# Side-chain swaps in a nanobody against a YCII-related protein

The target was a YCII-related domain-containing protein from Bacteroidota.

Target sequence: MGKKIKLIWDFRGPAAATTAEHHEKHLKEYVAIEGTALNITGHHNVNDMLSFAFMVVEEKEMIPIRDALKPHRGEIYET

Starting nanobody, numbered sequentially along the chain: QVQLVESGGGMVQPGGSLRLSCAASGFTFSDYSMAWVRRAPGKGPEWVSTITSSGGTTYYADSVKGRFTISRDNAKNTLYLQMNSLKPEDTALYYCARASLGVFAFGPSALDYWGQGTQVTVSS

Structure prediction before any mutation:
Amino acid sequence: MGKKIKLIWDFRGPAAATTAEHHEKHLKEYVAIEGTALNITGHHNVNDMLSFAFMVVEEKEMIPIRDALKPHRGEIYET
Amino acid sequence: QVQLVESGGGMVQPGGSLRLSCAASGFTFSDYSMAWVRRAPGKGPEWVSTITSSGGTTYYADSVKGRFTISRDNAKNTLYLQMNSLKPEDTALYYCARASLGVFAFGPSALDYWGQGTQVTVSS
């Protein structure tokens, strides 16, 4: 019903892919502990030096999650 | 052409207040999330605050939370930053910036257009 937002953490450098994967593990742990409404996380390797991790949240959850986990950006998430 | 013009900077004593304004033109202001970013002497850009396109939700860096208030007036195409309890560490060039359509920026890399900046100096 509510708007969904993809929260994104960008990682650059030779350790970007590994860092993004490890960050998604932390996002999964957060979802399990805090019981967020959605259980959608991932990581993606754009190239050898650029990767990101993401978590999808409902808009109503945005402020506490943004403040706790400090994503770099958000995007409207369409299913 | 997209234009963002900041104003309201100046010199203030610690504990003082300033209100920054940003006049926007060349795009549909109400469609875009907006942000303030600052650049202190000798440092890279630091994200300060973000507001959604409607103005319904605001986000702040920890360093300014509780002291700064972002707002917008979509009828006047203007973005604001109310800065209270100013500290010497707040001394910086403050930029008004626009995120891409559908994006909310919590860092400088997500911003596509920037103003020229307005200087804020906090010193005795």

Nothing here was measured in a lab: the structures and binding outcomes are all predictions.

1. F104Y/F106Q, in CDR3, came out far behind the starting template in the prediction. F104 had rested against target I5, G74 and I76, while F106 lay against M62, R66, P71, H72 and R73. Their backbones hydrogen-bonded to target strand residues G74 and H72, respectively. The variant could not be placed reliably. Added polarity may have suited this surface poorly, though neither swap was tested alone.

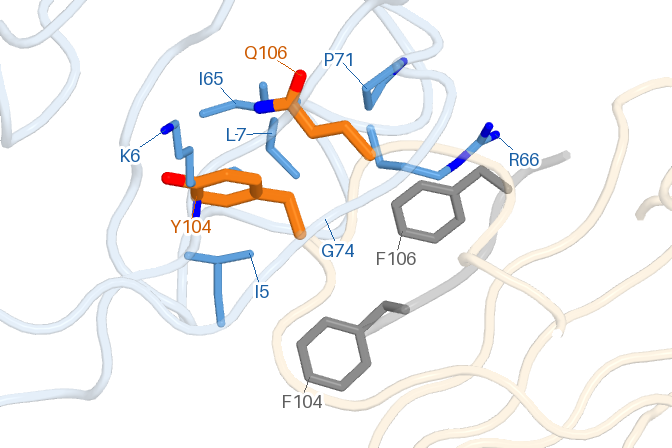
F104Y/F106Q laid onto the template's pose, with old side chains gray, new ones orange, and target residues including I5, L7, R66 and G74 blue. In every panel, a dashed line is a polar contact in that particular model; the description keeps to bonds found in a majority of the models.

2. G102H, also in CDR3, left the prediction essentially unchanged. Glycine had only grazed target G74, E75 and I76, whereas histidine formed a backbone-to-backbone hydrogen bond with I76. Such a bond does not use the histidine ring, and it brought no clear benefit. The template kept glycine.

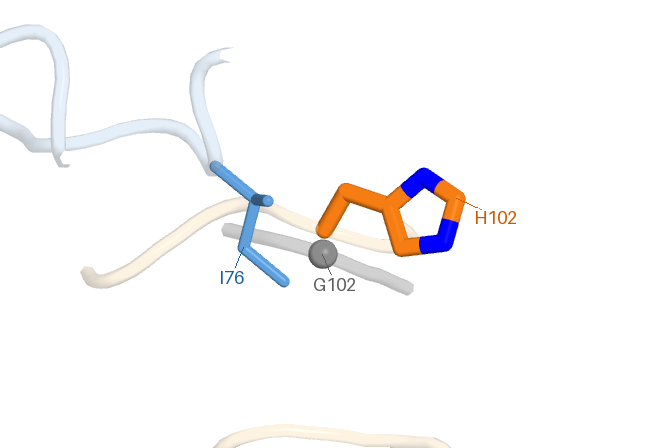
G102H beside target I76.

3. V103I/F104I produced a large predicted loss. V103 had brushed target G74 and E75, and F104 had covered I5, G74 and I76. Both swaps kept the loop hydrophobic, yet no dependable pose emerged. Shape may therefore have mattered as well as greasiness, but the two effects could not be separated.

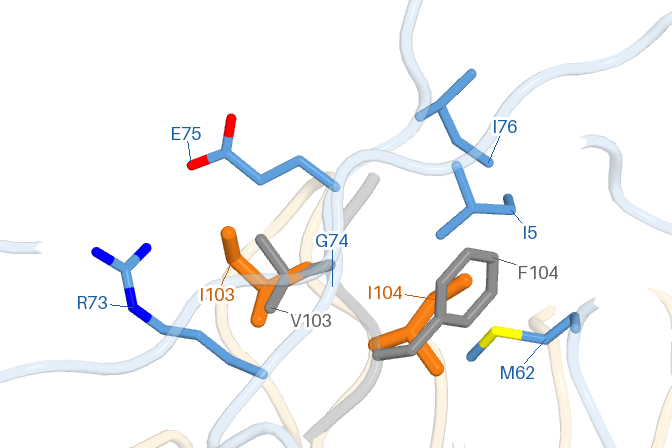
V103I/F104I with target I5, M62, R73, G74, E75 and I76.

4. G107A, in CDR3, came out far ahead in the prediction and became the template. Alanine kept glycine's backbone hydrogen bond to target H72 and also nestled against that residue. The added methyl group plausibly filled a small gap. Alanine also allows fewer backbone conformations than glycine, which may have steadied the loop along the target strand.

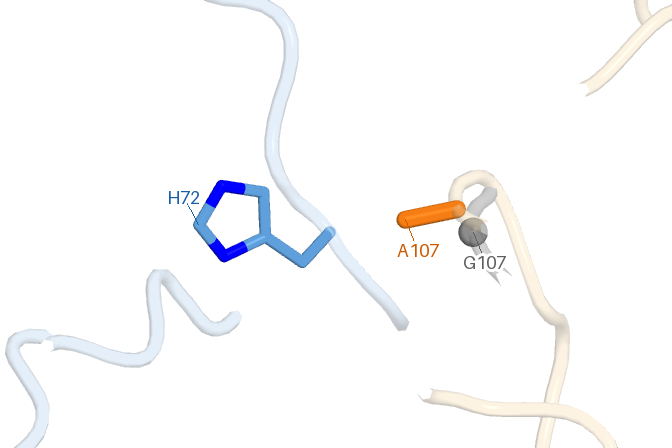
G107A next to target H72.

5. For F104R/F106L, the predicted effect was strongly negative. In the template, F104 touched target I5, G74 and I76, and F106 touched R66, P71, H72 and R73. The variant had no trustworthy pose. A charged arginine between the target's isoleucines could have been costly, although the ring at binder position 106 disappeared at the same time.

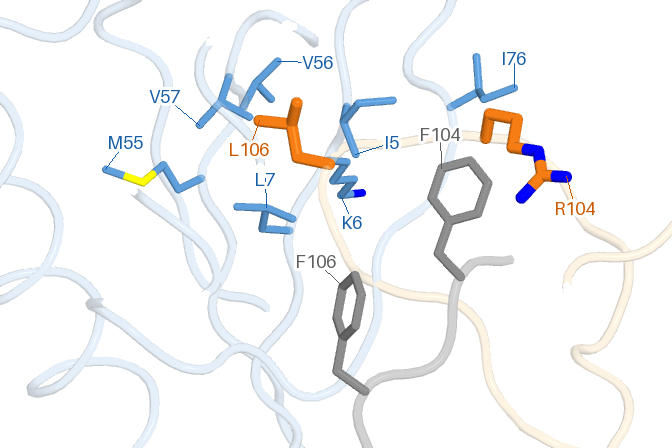
F104R/F106L laid onto the template's pose, near target I5, K6, L7, M55, V56, V57 and I76.

6. F106L alone gave a predicted loss. Leucine kept the backbone bond to target H72, touched M62, R66 and R73, and added a backbone hydrogen bond to R66, but it lost the ring's close fit against P71 and H72. Elsewhere, new hydrogen bonds joined binder T57 to target K3 and binder Y59 to target E59, while the salt bridge from binder D62 to target K70 was among the contacts lost. Leucine seemed to shift the interface without replacing what the ring had supplied.

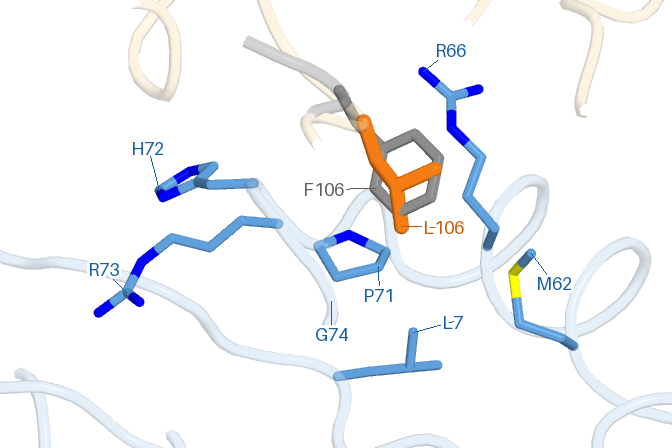
F106L among target L7, M62, R66, P71, H72, R73 and G74.

7. Y59F/F106M fell behind the template in the prediction. Without its hydroxyl, CDR2 residue 59 still met target helix residues M62 and I63, but no longer R66. Methionine at 106 retained target R66, P71 and R73 and the backbone bond to H72, yet, like leucine, it stopped lying against H72. That shared loss suggested a preference for a flat ring, though Y59F may also have contributed.

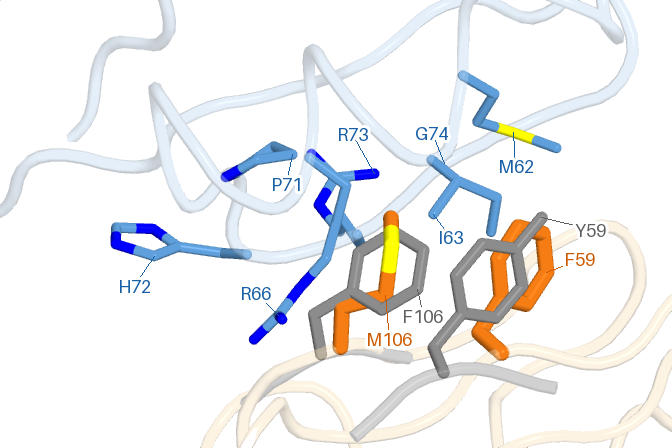
Y59F/F106M with target M62, I63, R66, P71, H72 and R73.

8. V103N, in CDR3, was neutral in the prediction and was not kept. Valine had skimmed target R73, G74 and E75, while asparagine leaned on R73 and hydrogen-bonded to it. Meanwhile, binder T57, Y59 and D62 lost their respective contacts with target I63, R66 and K70. The local gain may simply have been offset elsewhere.

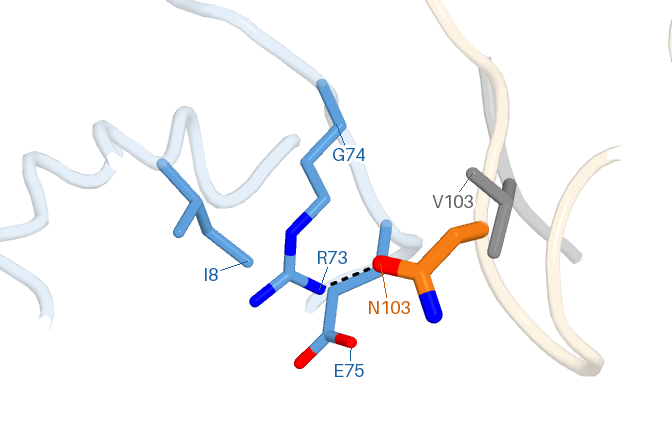
V103N near target I8, R73, G74 and E75.

9. G102V/F106T brought a steep predicted loss. G102 had made only glancing contact with the target strand, whereas F106 had spanned target R66, P71, H72 and R73. No convincing arrangement was found for the variant. Threonine was probably too short to cover that patch, but a branched valine at 102 could also have strained the loop.

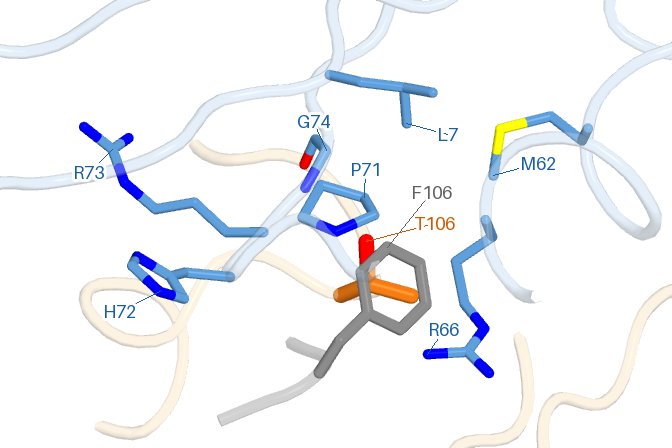
F106T laid onto the template's pose, with target M62, R66, P71, H72 and R73.

10. F104I/F106W finished about level with the template in the prediction and was not carried forward. I104 kept the backbone bond to target G74 but gave up the ring's contacts with I5, G74 and I76. W106 preserved all of phenylalanine's contacts and reached target L7 and G74 as well. A larger aromatic thus appeared to fit at 106, at least alongside a smaller residue at 104.

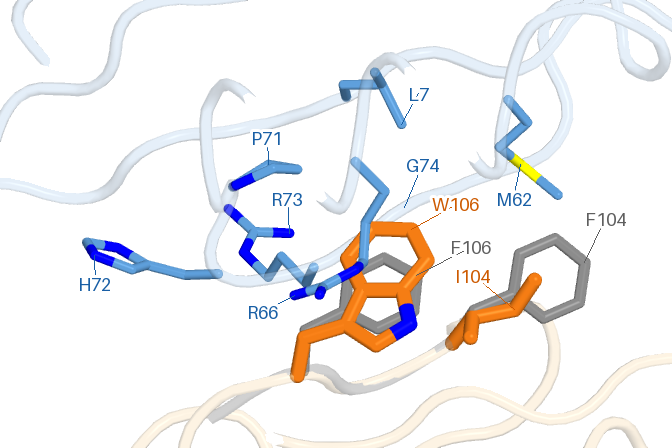
F104I/F106W with target L7, M62, R66, P71, H72, R73 and G74.

11. The predicted effect of F106G/A107S was sharply negative, and the variant's position on the target became uncertain. Glycine removed the entire side chain that had lain across target R66, P71, H72 and R73. Serine added a hydroxyl where alanine had met H72. Given the F106L result, the missing ring was the likelier cause, although serine was never tested separately.

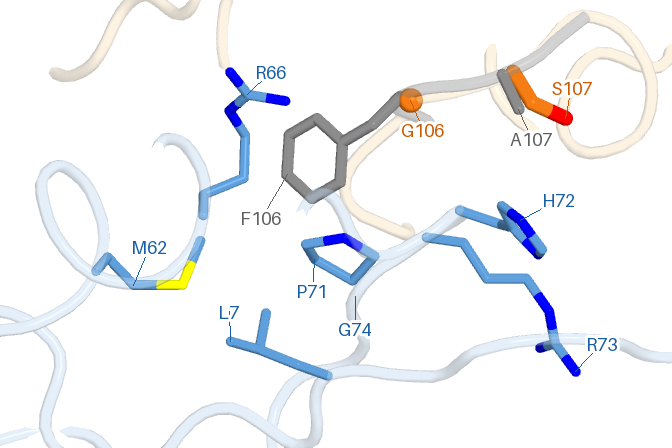
F106G/A107S laid onto the template's pose, around target R66, P71, H72 and R73.

12. Y59S/F104I delivered a predicted gain, and both swaps joined G107A in the template. Tyrosine had lain along target M62, I63 and R66, and the much smaller serine instead hydrogen-bonded to R66. I104 traded phenylalanine's contacts with target I5, G74 and I76 for one with M62, keeping the backbone bond to G74. A hydroxyl suits arginine and a hydrocarbon suits methionine, but the credit belonged to the pair, since F104I had fared differently with other partners.

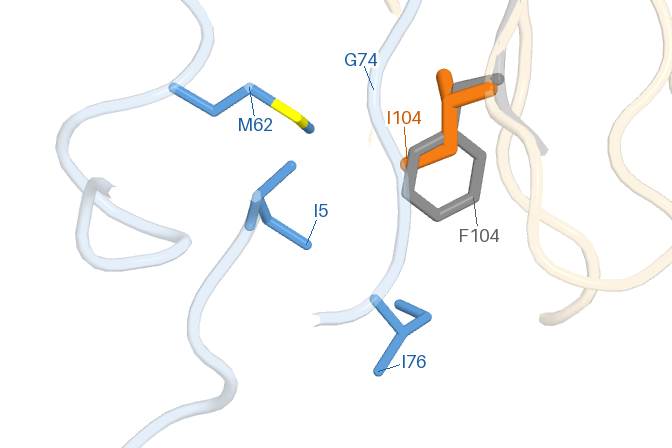
F104I among target I5, M62, G74 and I76.

13. G102D landed far behind in the prediction. In the updated template, G102 made a backbone hydrogen bond to target I76, while the aspartate variant could not be positioned with any certainty. Size alone seemed a poor explanation, because histidine had been tolerated on the starting template. The negative charge may have been unwelcome near target E75.

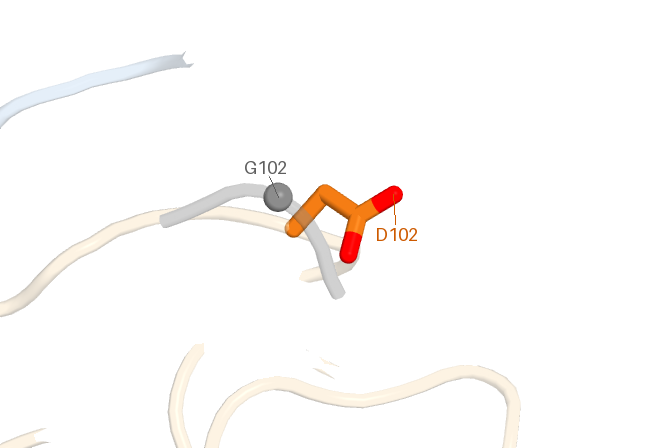
G102D, with no target residue close enough to be drawn.

14. T57K/I104W caused a large predicted loss and left no reliable pose. T57, in CDR2, had sat against target M62 and I63, and I104 had also touched M62. Lysine introduced length and charge beside this hydrophobic part of the helix, and tryptophan added considerable bulk. Either or both might have disrupted the fit.

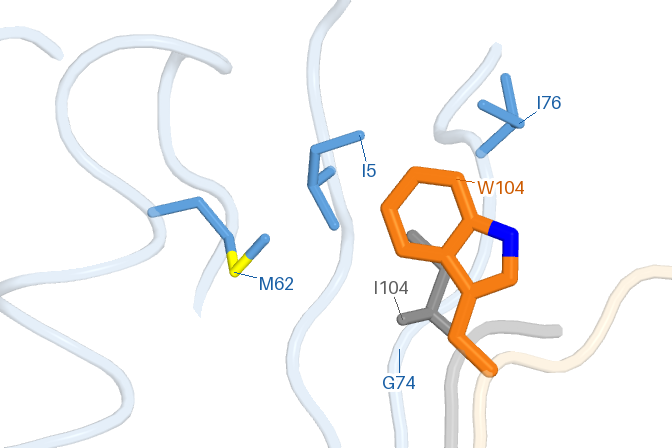
I104W with target I5, M62, G74 and I76.

15. With G102A, the predicted effect was negative. Alanine preserved the backbone bond to target I76 and added side-chain contact with it, so the contacts did not explain the loss. The same added methyl group that had helped at binder position 107 was a drawback here.

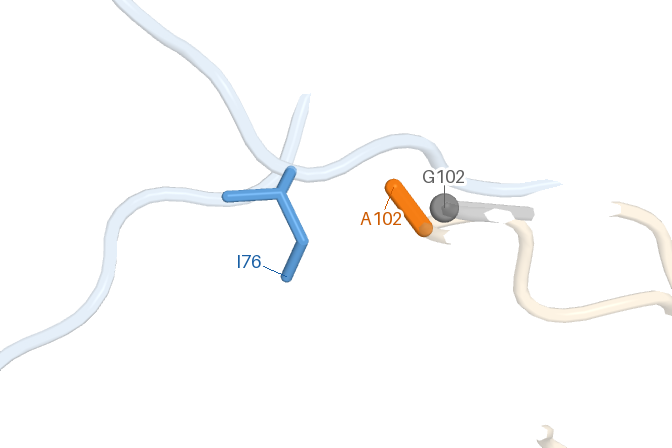
G102A beside target I76.

16. I104T/F106S trailed the template by a wide margin in the prediction. Small polar side chains replaced both the isoleucine on target M62 and the ring on R66, P71, H72 and R73, and no credible pose remained. Both new residues could in principle make the same backbone bonds, suggesting that those bonds needed support from hydrophobic side chains.

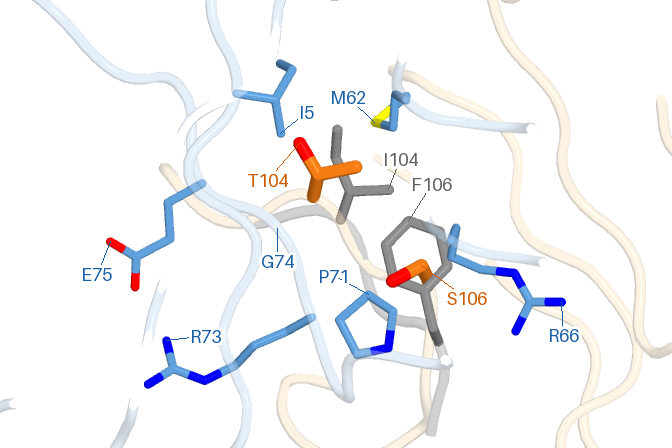
I104T/F106S laid onto the template's pose, near target I5, M62, R66, P71, R73 and G74.

17. I104V came out behind in the prediction. Valine held the backbone bond to target G74 but lost isoleucine's contact with M62. Because this swap removed just one carbon and was made alone, it pointed to reach as the useful property of isoleucine in this template.

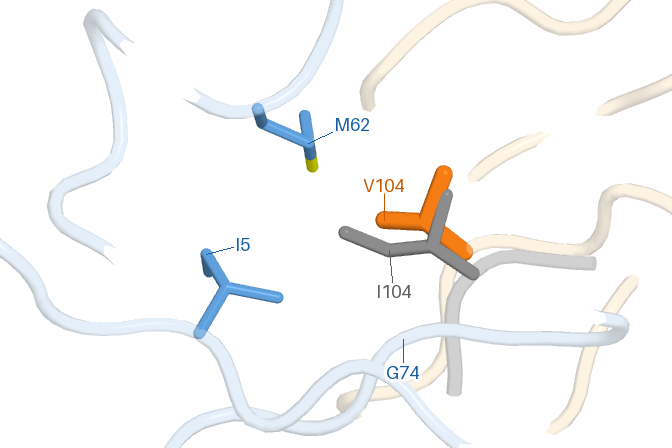
I104V near target I5, M62 and G74.

18. S54E/A105G resulted in a predicted loss. S54, in CDR2, had no consistent contact with the target, and glutamate placed a negative charge near target E59. CDR3 residue 105 only grazed target H72 and R73, before and after. Charge repulsion, a floppier loop, or both could have been responsible.

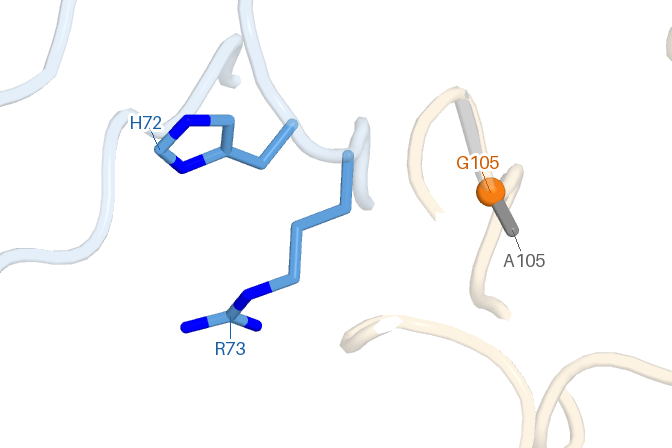
A105G beside target H72 and R73.

The best design overall was the template from variant 12, carrying Y59S/F104I/G107A. It came out far ahead of the start in the prediction, with a confidently modelled interface.

Final sequence: QVQLVESGGGMVQPGGSLRLSCAASGFTFSDYSMAWVRRAPGKGPEWVSTITSSGGTTSYADSVKGRFTISRDNAKNTLYLQMNSLKPEDTALYYCARASLGVIAFAPSALDYWGQGTQVTVSS

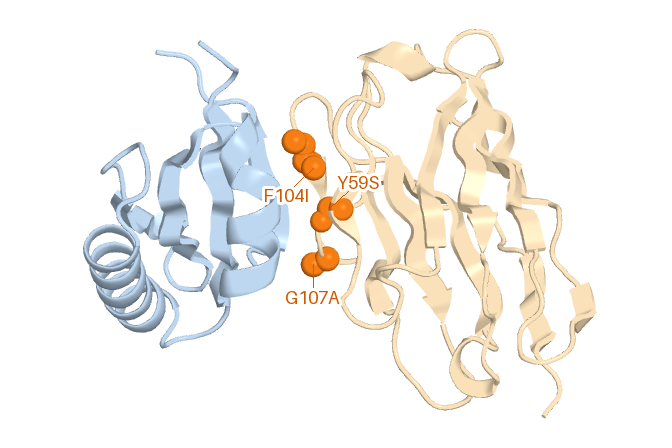
The whole final complex, with the target pale blue, the binder pale orange, and side chains that differ from the start as orange spheres.

The predictions favored a CDR3 that lay along the target strand, with backbone hydrogen bonds from binder 102 to target I76, 104 to G74, and both 106 and 107 to H72. Binder position 106 did best with an aromatic ring: phenylalanine, or tryptophan when paired with I104. Alanine at 107 gave the clearest single gain. Isoleucine at 104, reaching target M62, was favored together with serine at 59, which hydrogen-bonded to target R66. Nothing tried at 102 improved on glycine.

Around that core, binder T57 met target M62 and I63, and binder A110 met target R73. Framework residues W47 and Y60 engaged target R66, while binder D62 and K65 formed salt bridges with target K70 and D67. None of these supporting positions was tested alone.

The predictions argued against removing the ring at 106, shortening I104 to valine, and putting aspartate or alanine at 102. Polar or very bulky residues at 104, lysine at 57 and glutamate at 54 also looked best avoided, though that evidence came only from paired swaps.